Interface mutations in a nanobody designed against a Pedobacter N-acetyltransferase

Target, an N-acetyltransferase from Pedobacter: MIEVRFENNIAPVAFNLYDGGSKIGEMIVEITDGNLKVYHTEIDENQEGKGYAKKLMDAMINHCRTESLKVIPLCTYVALQFKRHPDVYNDIWNKDIKPSF

Starting binder, a nanobody (VHH): QVQLVESGGGLAQAGGSLRLSCAASGRTSSLKASAWFRQPPGKEREFVAAGSRSDGSTYYADSVKGRFTISRDNAKNTVYLQMNSLKPEDTAVYYCAAGFPEEPDGDSGYIYWGQGTQVTVSS

Co-folded model of the target and the binder:
Amino acid sequence: MIEVRFENNIAPVAFNLYDGGSKIGEMIVEITDGNLKVYHTEIDENQEGKGYAKKLMDAMINHCRTESLKVIPLCTYVALQFKRHPDVYNDIWNKDIKPSF
Amino acid sequence: QVQLVESGGGLAQAGGSLRLSCAASGRTSSLKASAWFRQPPGKEREFVAAGSRSDGSTYYADSVKGRFTISRDNAKNTVYLQMNSLKPEDTAVYYCAAGFPEEPDGDSGYIYWGQGTQVTVSS
């Protein structure tokens, strides 16, 4: 069974993707001052191409809408989704922070 | 997950040198940057040096420029801090950090931290 768990009880704070009991992907985040920064999105190499990054994204977006958080997309995957679908994500996209490093 | 283990700390005289090592293990291939921070006695943790894993760019706090050098050995998955011309104010616990920082000297984005190694510089 494929599921996403938001795990904030131990560092790093992440949305983790599980297949049964096995972690097969992660979205590493930080929540401060009403924002959720997405630092990194990764799916295990042997699980790519199955839409699993979208499952992580959808879980993160639902969490942010529920908790009234804005999203700072510091990873390439989320930044691309925001750019490609602005009507879907404009309500939660914080555009004030740019990657510098 | 990623584990970072520092080594190479110890006692030095002012003007001396030490080399710190930070061995990394686990899911390290996706890390964007590695850095050294330090916490002097009774003070907050402060930035020392950072290196980008993508293009090799390096960044230093003003207080260590010209004296400290960060470098990386990809084959050993190890980051180094060469500390020359040591001063008593360099006394601190030194921490290796790695992650996905938005700025080289930023407080956030360095997700993984070692437990620290003590450096003591006597006059």

The site spans target strands bearing Ile28, Lys37, Tyr39, His40 and Glu42, and loops bearing Pro12, Asp44, Leu74 and the terminal Pro99, Ser100 and Phe101. The binder's CDR1 makes polar contacts with target His40, Glu42 and Asp44, its CDR2 rests against target Phe101, and its CDR3 covers much of the remainder. Numbering is sequential along each chain and follows no antibody scheme. All structures are modeled, and every outcome is a prediction drawn from a computed interface, not a measurement.

1. The first variant adds P104F/S108F/Y110R to the starting design, where binder Pro104 lies against target Phe101, binder Ser108 hydrogen-bonds to target Lys37 and Tyr39, and binder Tyr110 grazes target Phe101. The combination is expected to reduce affinity and is dropped. No reliable pose emerges, so contacts cannot identify the mutation responsible.

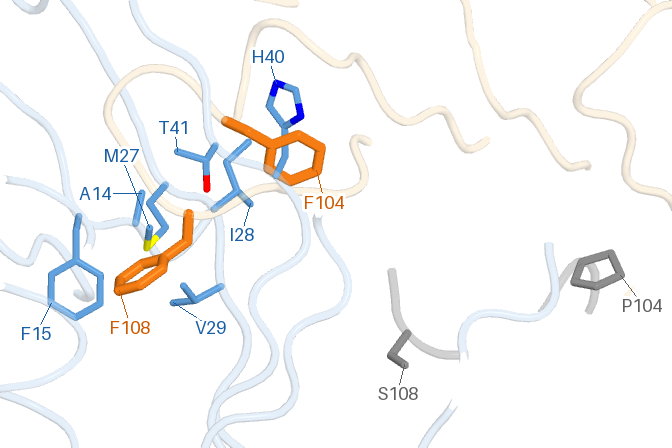
S108F and P104F on the earlier pose near target Phe15, Ile28 and His40, with old side chains gray, new ones orange and target residues blue. Dashes in these pictures mark polar contacts in a single prediction; the text goes by what most predictions agree on, which may be fewer bonds.

2. S30L/Y59F replaces a serine that hydrogen-bonds to target His40 and Glu42, and a tyrosine that contacts target Phe101. The calculation disfavors this variant, leaving the starting design in place. Its binding geometry is uncertain, but leucine's side chain cannot reproduce the serine's hydrogen bonds, which may contribute.

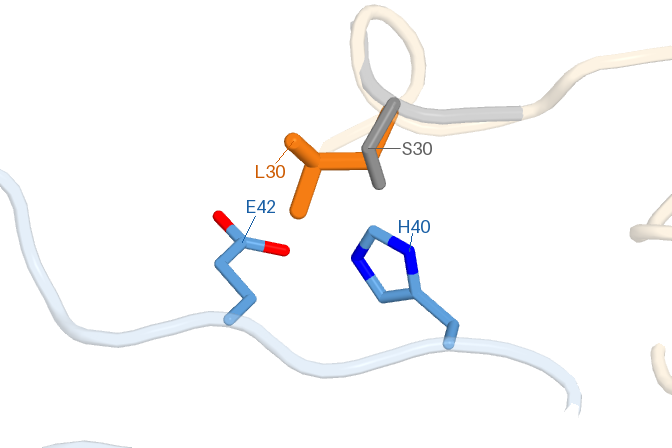
S30L on the earlier pose, beside target His40 and Glu42.

3. A33P/G109L alters an alanine touching target Phe101 and a glycine whose backbone hydrogen-bonds to target Tyr39. The result is a poorer predicted binder than the start and is set aside. It cannot be placed with confidence. Both mutations restrict backbone freedom and might distort their loops.

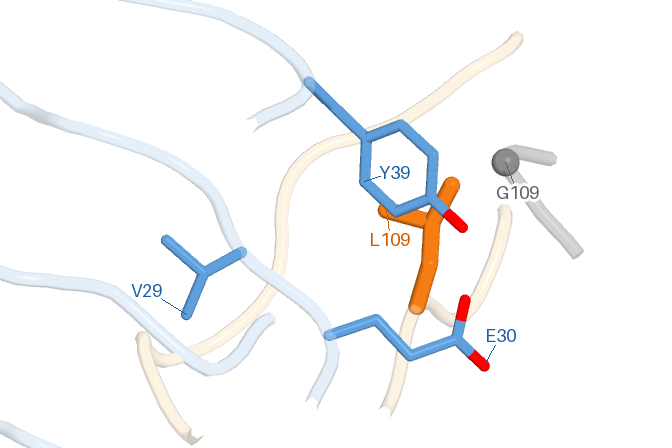
G109L on the earlier pose, near target Val29, Glu30 and Tyr39.

4. I111F changes the CDR3 isoleucine seated against target Pro12, Ile28 and Tyr39. It is expected to enhance affinity and gives the best design so far. Phenylalanine meets the same residues, plausibly covering this hydrophobic patch more fully. Binder Arg27 also gains a salt bridge to target Glu42, although binder Phe100, Ser108 and Gly109 give up contacts around target Lys37 and Tyr39.

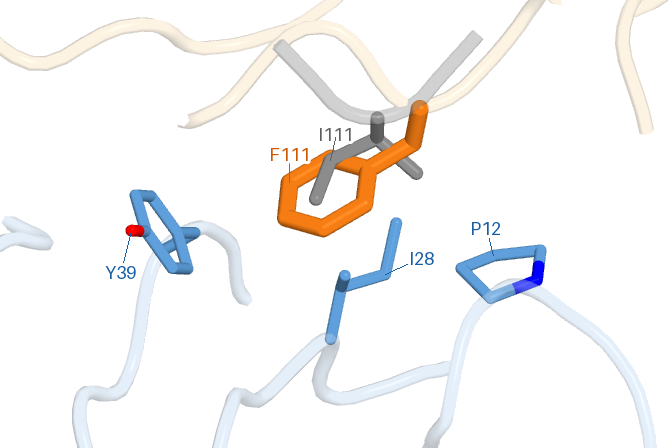
I111F with target Pro12, Ile28 and Tyr39.

5. In F100L/P101D, the outgoing binder phenylalanine contacts target Ile28 and His40, and the proline contacts target Phe101. This variant is expected to be a much weaker binder than the I111F design and is discarded. No dependable pose is available. Shrinking the aromatic residue or placing a charge beside the target's nonpolar ring could each be costly.

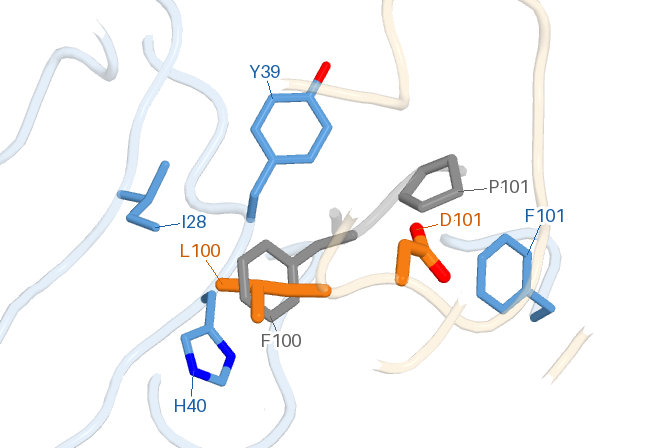
F100L and P101D on the earlier pose, with target Ile28, Tyr39, His40 and Phe101.

6. E102L/S108E moves an acidic side chain along CDR3. Binder Glu102 forms a salt bridge with target Lys37, touches target Leu74 and bonds through its backbone to target Ser100, while binder Ser108 now only brushes target Tyr39. The calculation favors the pair, and both are carried forward. Binder Leu102 nestles against target Tyr39, Leu74 and Pro99, with backbone hydrogen bonds to target Ser100 and Phe101. Binder Glu108 takes over the salt bridge and hydrogen-bonds to target Tyr39, though it approaches the like-charged target Glu30. Binder Lys32 also bonds to the backbone of target Phe101. The benefit may come from adding packing while preserving the charge pair.

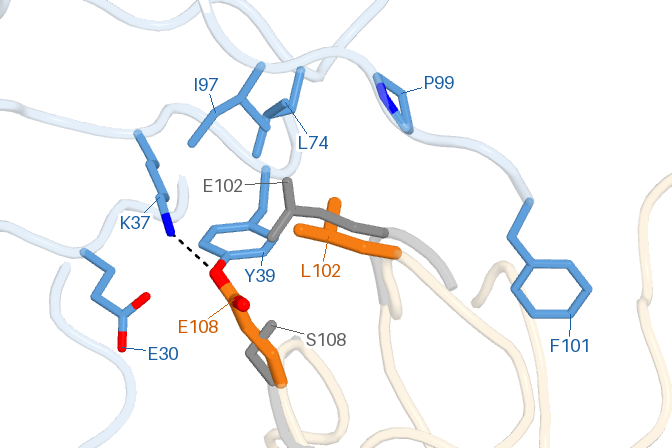
E102L and S108E with target Glu30, Lys37, Tyr39, Leu74 and Pro99.

7. R27L/S29R/F111Y replaces an arginine paired with target Glu42 and Asp44 but close to target Lys23, a serine skimming target Glu42, and the phenylalanine on the hydrophobic patch. Together they are expected to reduce affinity sharply, and variant 6 remains the best design so far. The pose is unresolved, so lost salt bridges and a poorly accommodated tyrosine hydroxyl are only possible causes.

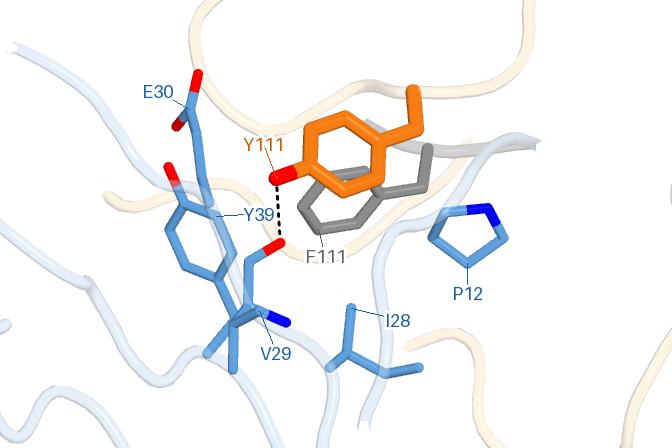
F111Y with target Pro12, Ile28, Glu30 and Tyr39.

8. S52T/D105N changes a CDR2 serine touching target Phe101 and a CDR3 aspartate with no persistent target contact. This is a better predicted binder and becomes the best design so far. Binder Thr52 keeps the serine's contact, binder Asn105 remains unengaged, and binder Ala33 parts from target Phe101. The contacts do not explain the gain.

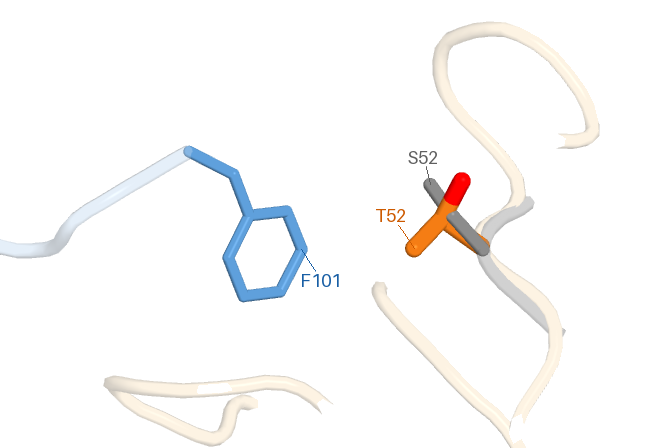
S52T beside target Phe101.

9. P104S/F111V exchanges the proline against target Phe101 and the phenylalanine against target Pro12, Ile28 and Tyr39. Relative to variant 8, it is disfavored by the calculation and is not kept. Binder Ser104 still touches target Phe101, but binder Val111 misses target Pro12, and binder Leu102 loses its packing with target Pro99 and a backbone bond to target Ser100. CDR3 may therefore sit more loosely.

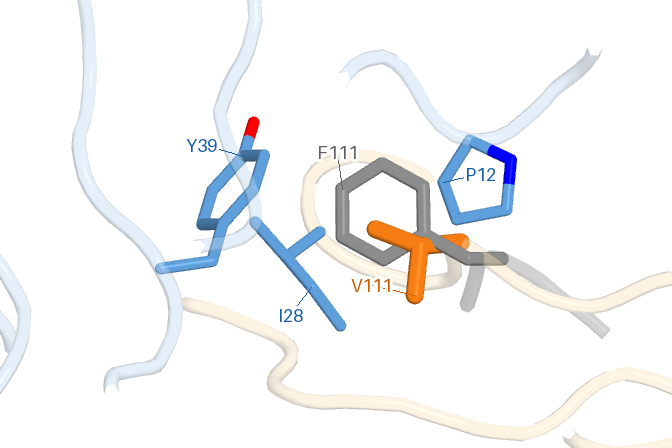
F111V with target Pro12, Ile28 and Tyr39.

10. F111N puts a small amide in place of the same ring on the hydrophobic patch. The variant is expected to be a weaker binder, so phenylalanine stays. Asparagine reaches target Pro12 and Ile28 but not Tyr39, while binder Tyr112 picks up target Ile28. A polar side chain probably suits this surface poorly.

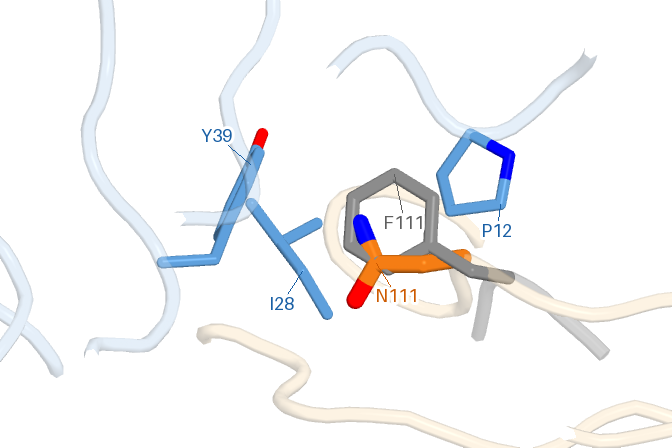
F111N with target Pro12, Ile28 and Tyr39.

11. P104S/G106V again replaces the proline touching target Phe101, now with a glycine that has no lasting target contact. The calculation strongly disfavors it, and variant 8 stands. Neither new residue steadily engages the target, and binder Lys32 and Thr52 also release target Phe101. Exchanging both proline and glycine may reshape the loop.

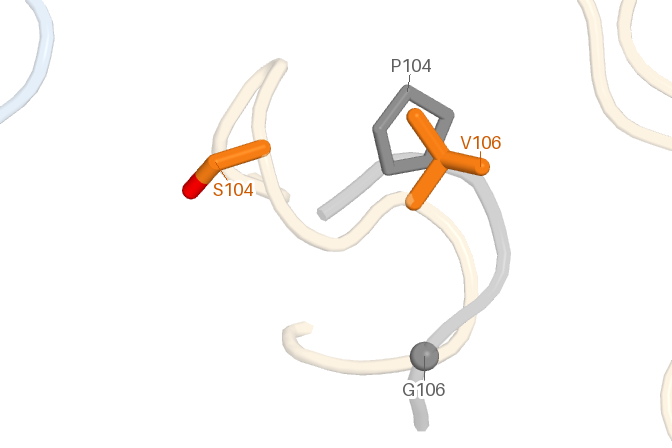
P104S and G106V, with the earlier binder laid onto the new pose.

12. L102Q/D107Y/F111V changes the leucine against target Tyr39, Leu74 and Pro99, an aspartate without a steady partner, and the phenylalanine on the hydrophobic patch. The set is expected to enhance affinity and yields the best design so far. Binder Gln102 still contacts target Leu74 and Pro99, and hydrogen-bonds to the backbones of target Leu74 and Ser100 and to that serine's side chain. Binder Tyr107 finds no steady partner, while binder Val111 here spans target Pro12, Ile28 and Tyr39. Binder Glu108 adds packing against target Lys37, but binder Lys32 and Thr52 lose target Phe101. The new hydrogen bonds may outweigh these losses, though this variant alone cannot apportion credit.

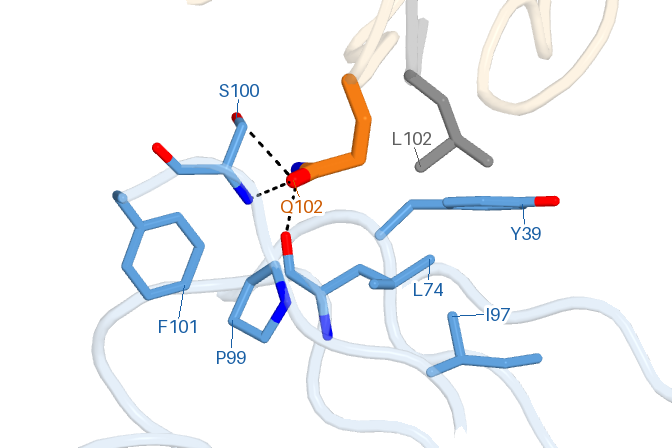
L102Q with target Tyr39, Leu74, Pro99 and Ser100.

13. Q102L restores leucine where glutamine hydrogen-bonds to target Leu74 and Ser100. The reversion is a poorer predicted binder, and glutamine is retained. Leucine touches target Leu74 and bonds through its backbone to target Ser100, but the side-chain hydrogen bonds and contact with target Pro99 disappear. Binder Glu108 also nears target Glu30. This isolates a contribution from glutamine in this background, probably because its amide satisfies exposed polar groups on the target loops.

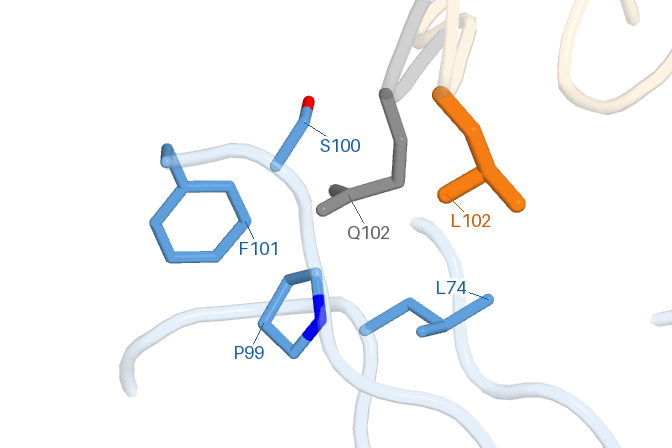
Q102L with target Leu74, Pro99, Ser100 and Phe101.

14. E108F/G109R replaces the glutamate that pairs with target Lys37 and leans on target Tyr39, plus a glycine scarcely reaching that tyrosine. A much weaker binder is expected, and neither mutation is kept. The model gives no trustworthy pose. Removing the salt bridge while adding positive charge near the lysine is a plausible cause, as is crowding.

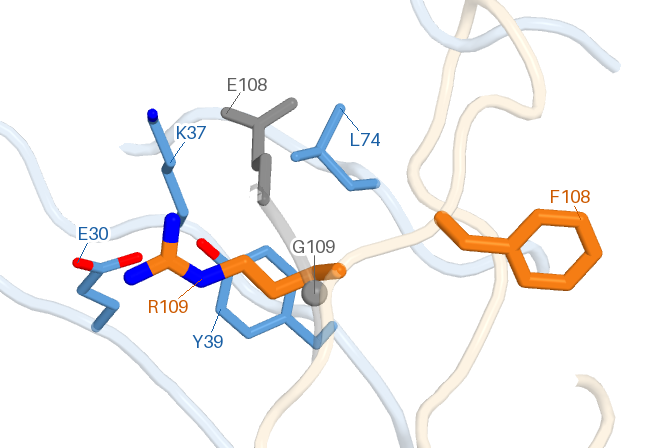
E108F and G109R on the earlier pose, with target Glu30, Lys37, Tyr39 and Leu74.

15. Y112L substitutes the tyrosine resting on target Pro12. It is expected to reduce affinity relative to variant 12 and is dropped. Leucine contacts target Ala11 and Pro12, binder Ser30 switches its hydrogen bond from target Glu42 to Glu26, and binder Gly109 regains its backbone bond to target Tyr39. These contacts offer no clear explanation, although aromatic rings often stack well on proline.

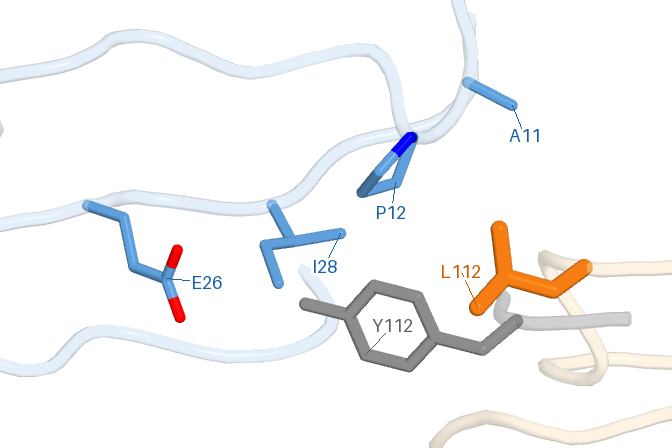
Y112L with target Ala11, Pro12, Glu26 and Ile28.

16. E108D shortens the acidic side chain that lies along target Lys37 and Tyr39 and pairs with the lysine. Predicted affinity is essentially unchanged, and glutamate stays. Aspartate keeps the salt bridge and trades packing for a hydrogen bond to target Tyr39, while approaching target Glu30. Charge appears to matter more here than length.

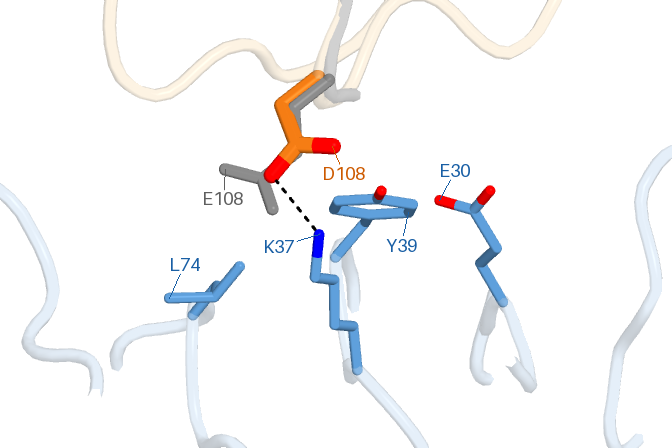
E108D with target Glu30, Lys37, Tyr39 and Leu74.

The best design overall is variant 12, carrying S52T/E102Q/D105N/D107Y/S108E/I111V relative to the start. It is a far better predicted binder than the starting nanobody, and its interface is modeled with moderate confidence.

Final sequence: QVQLVESGGGLAQAGGSLRLSCAASGRTSSLKASAWFRQPPGKEREFVAAGTRSDGSTYYADSVKGRFTISRDNAKNTVYLQMNSLKPEDTAVYYCAAGFPQEPNGYEGYVYWGQGTQVTVSS

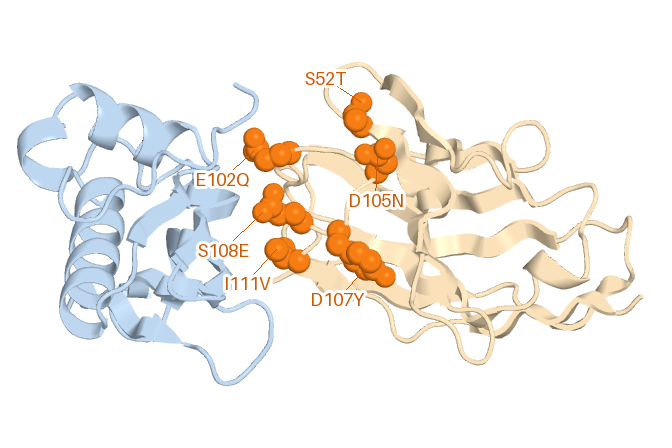
The final complex, with the target pale blue, the binder pale orange and side chains that differ from the start as orange spheres.

Against this target, the predictions favor an interface carried mainly by CDR3. Binder position 111 suits a nonpolar side chain that reaches target Pro12, Ile28 and Tyr39 together, as phenylalanine does and valine can in some backgrounds. Beside it, binder Tyr112 is preferred to leucine against target Pro12. At binder position 102, glutamine combines packing with hydrogen bonds to the target loops, and at 108 either glutamate or aspartate supplies a partner for target Lys37. The favored design also retains binder Phe100 against target Ile28, Tyr39 and His40, and binder Arg27 and Ser30 opposite target Asp44 and Glu42, although none of these is mutated alone.

The predictions argue against asparagine at binder position 111. More tentatively, since the evidence comes from combined mutations, they disfavor phenylalanine at 108 and replacement of binder Pro101, Pro104, Gly106 or Gly109, which may hold CDR3 in shape.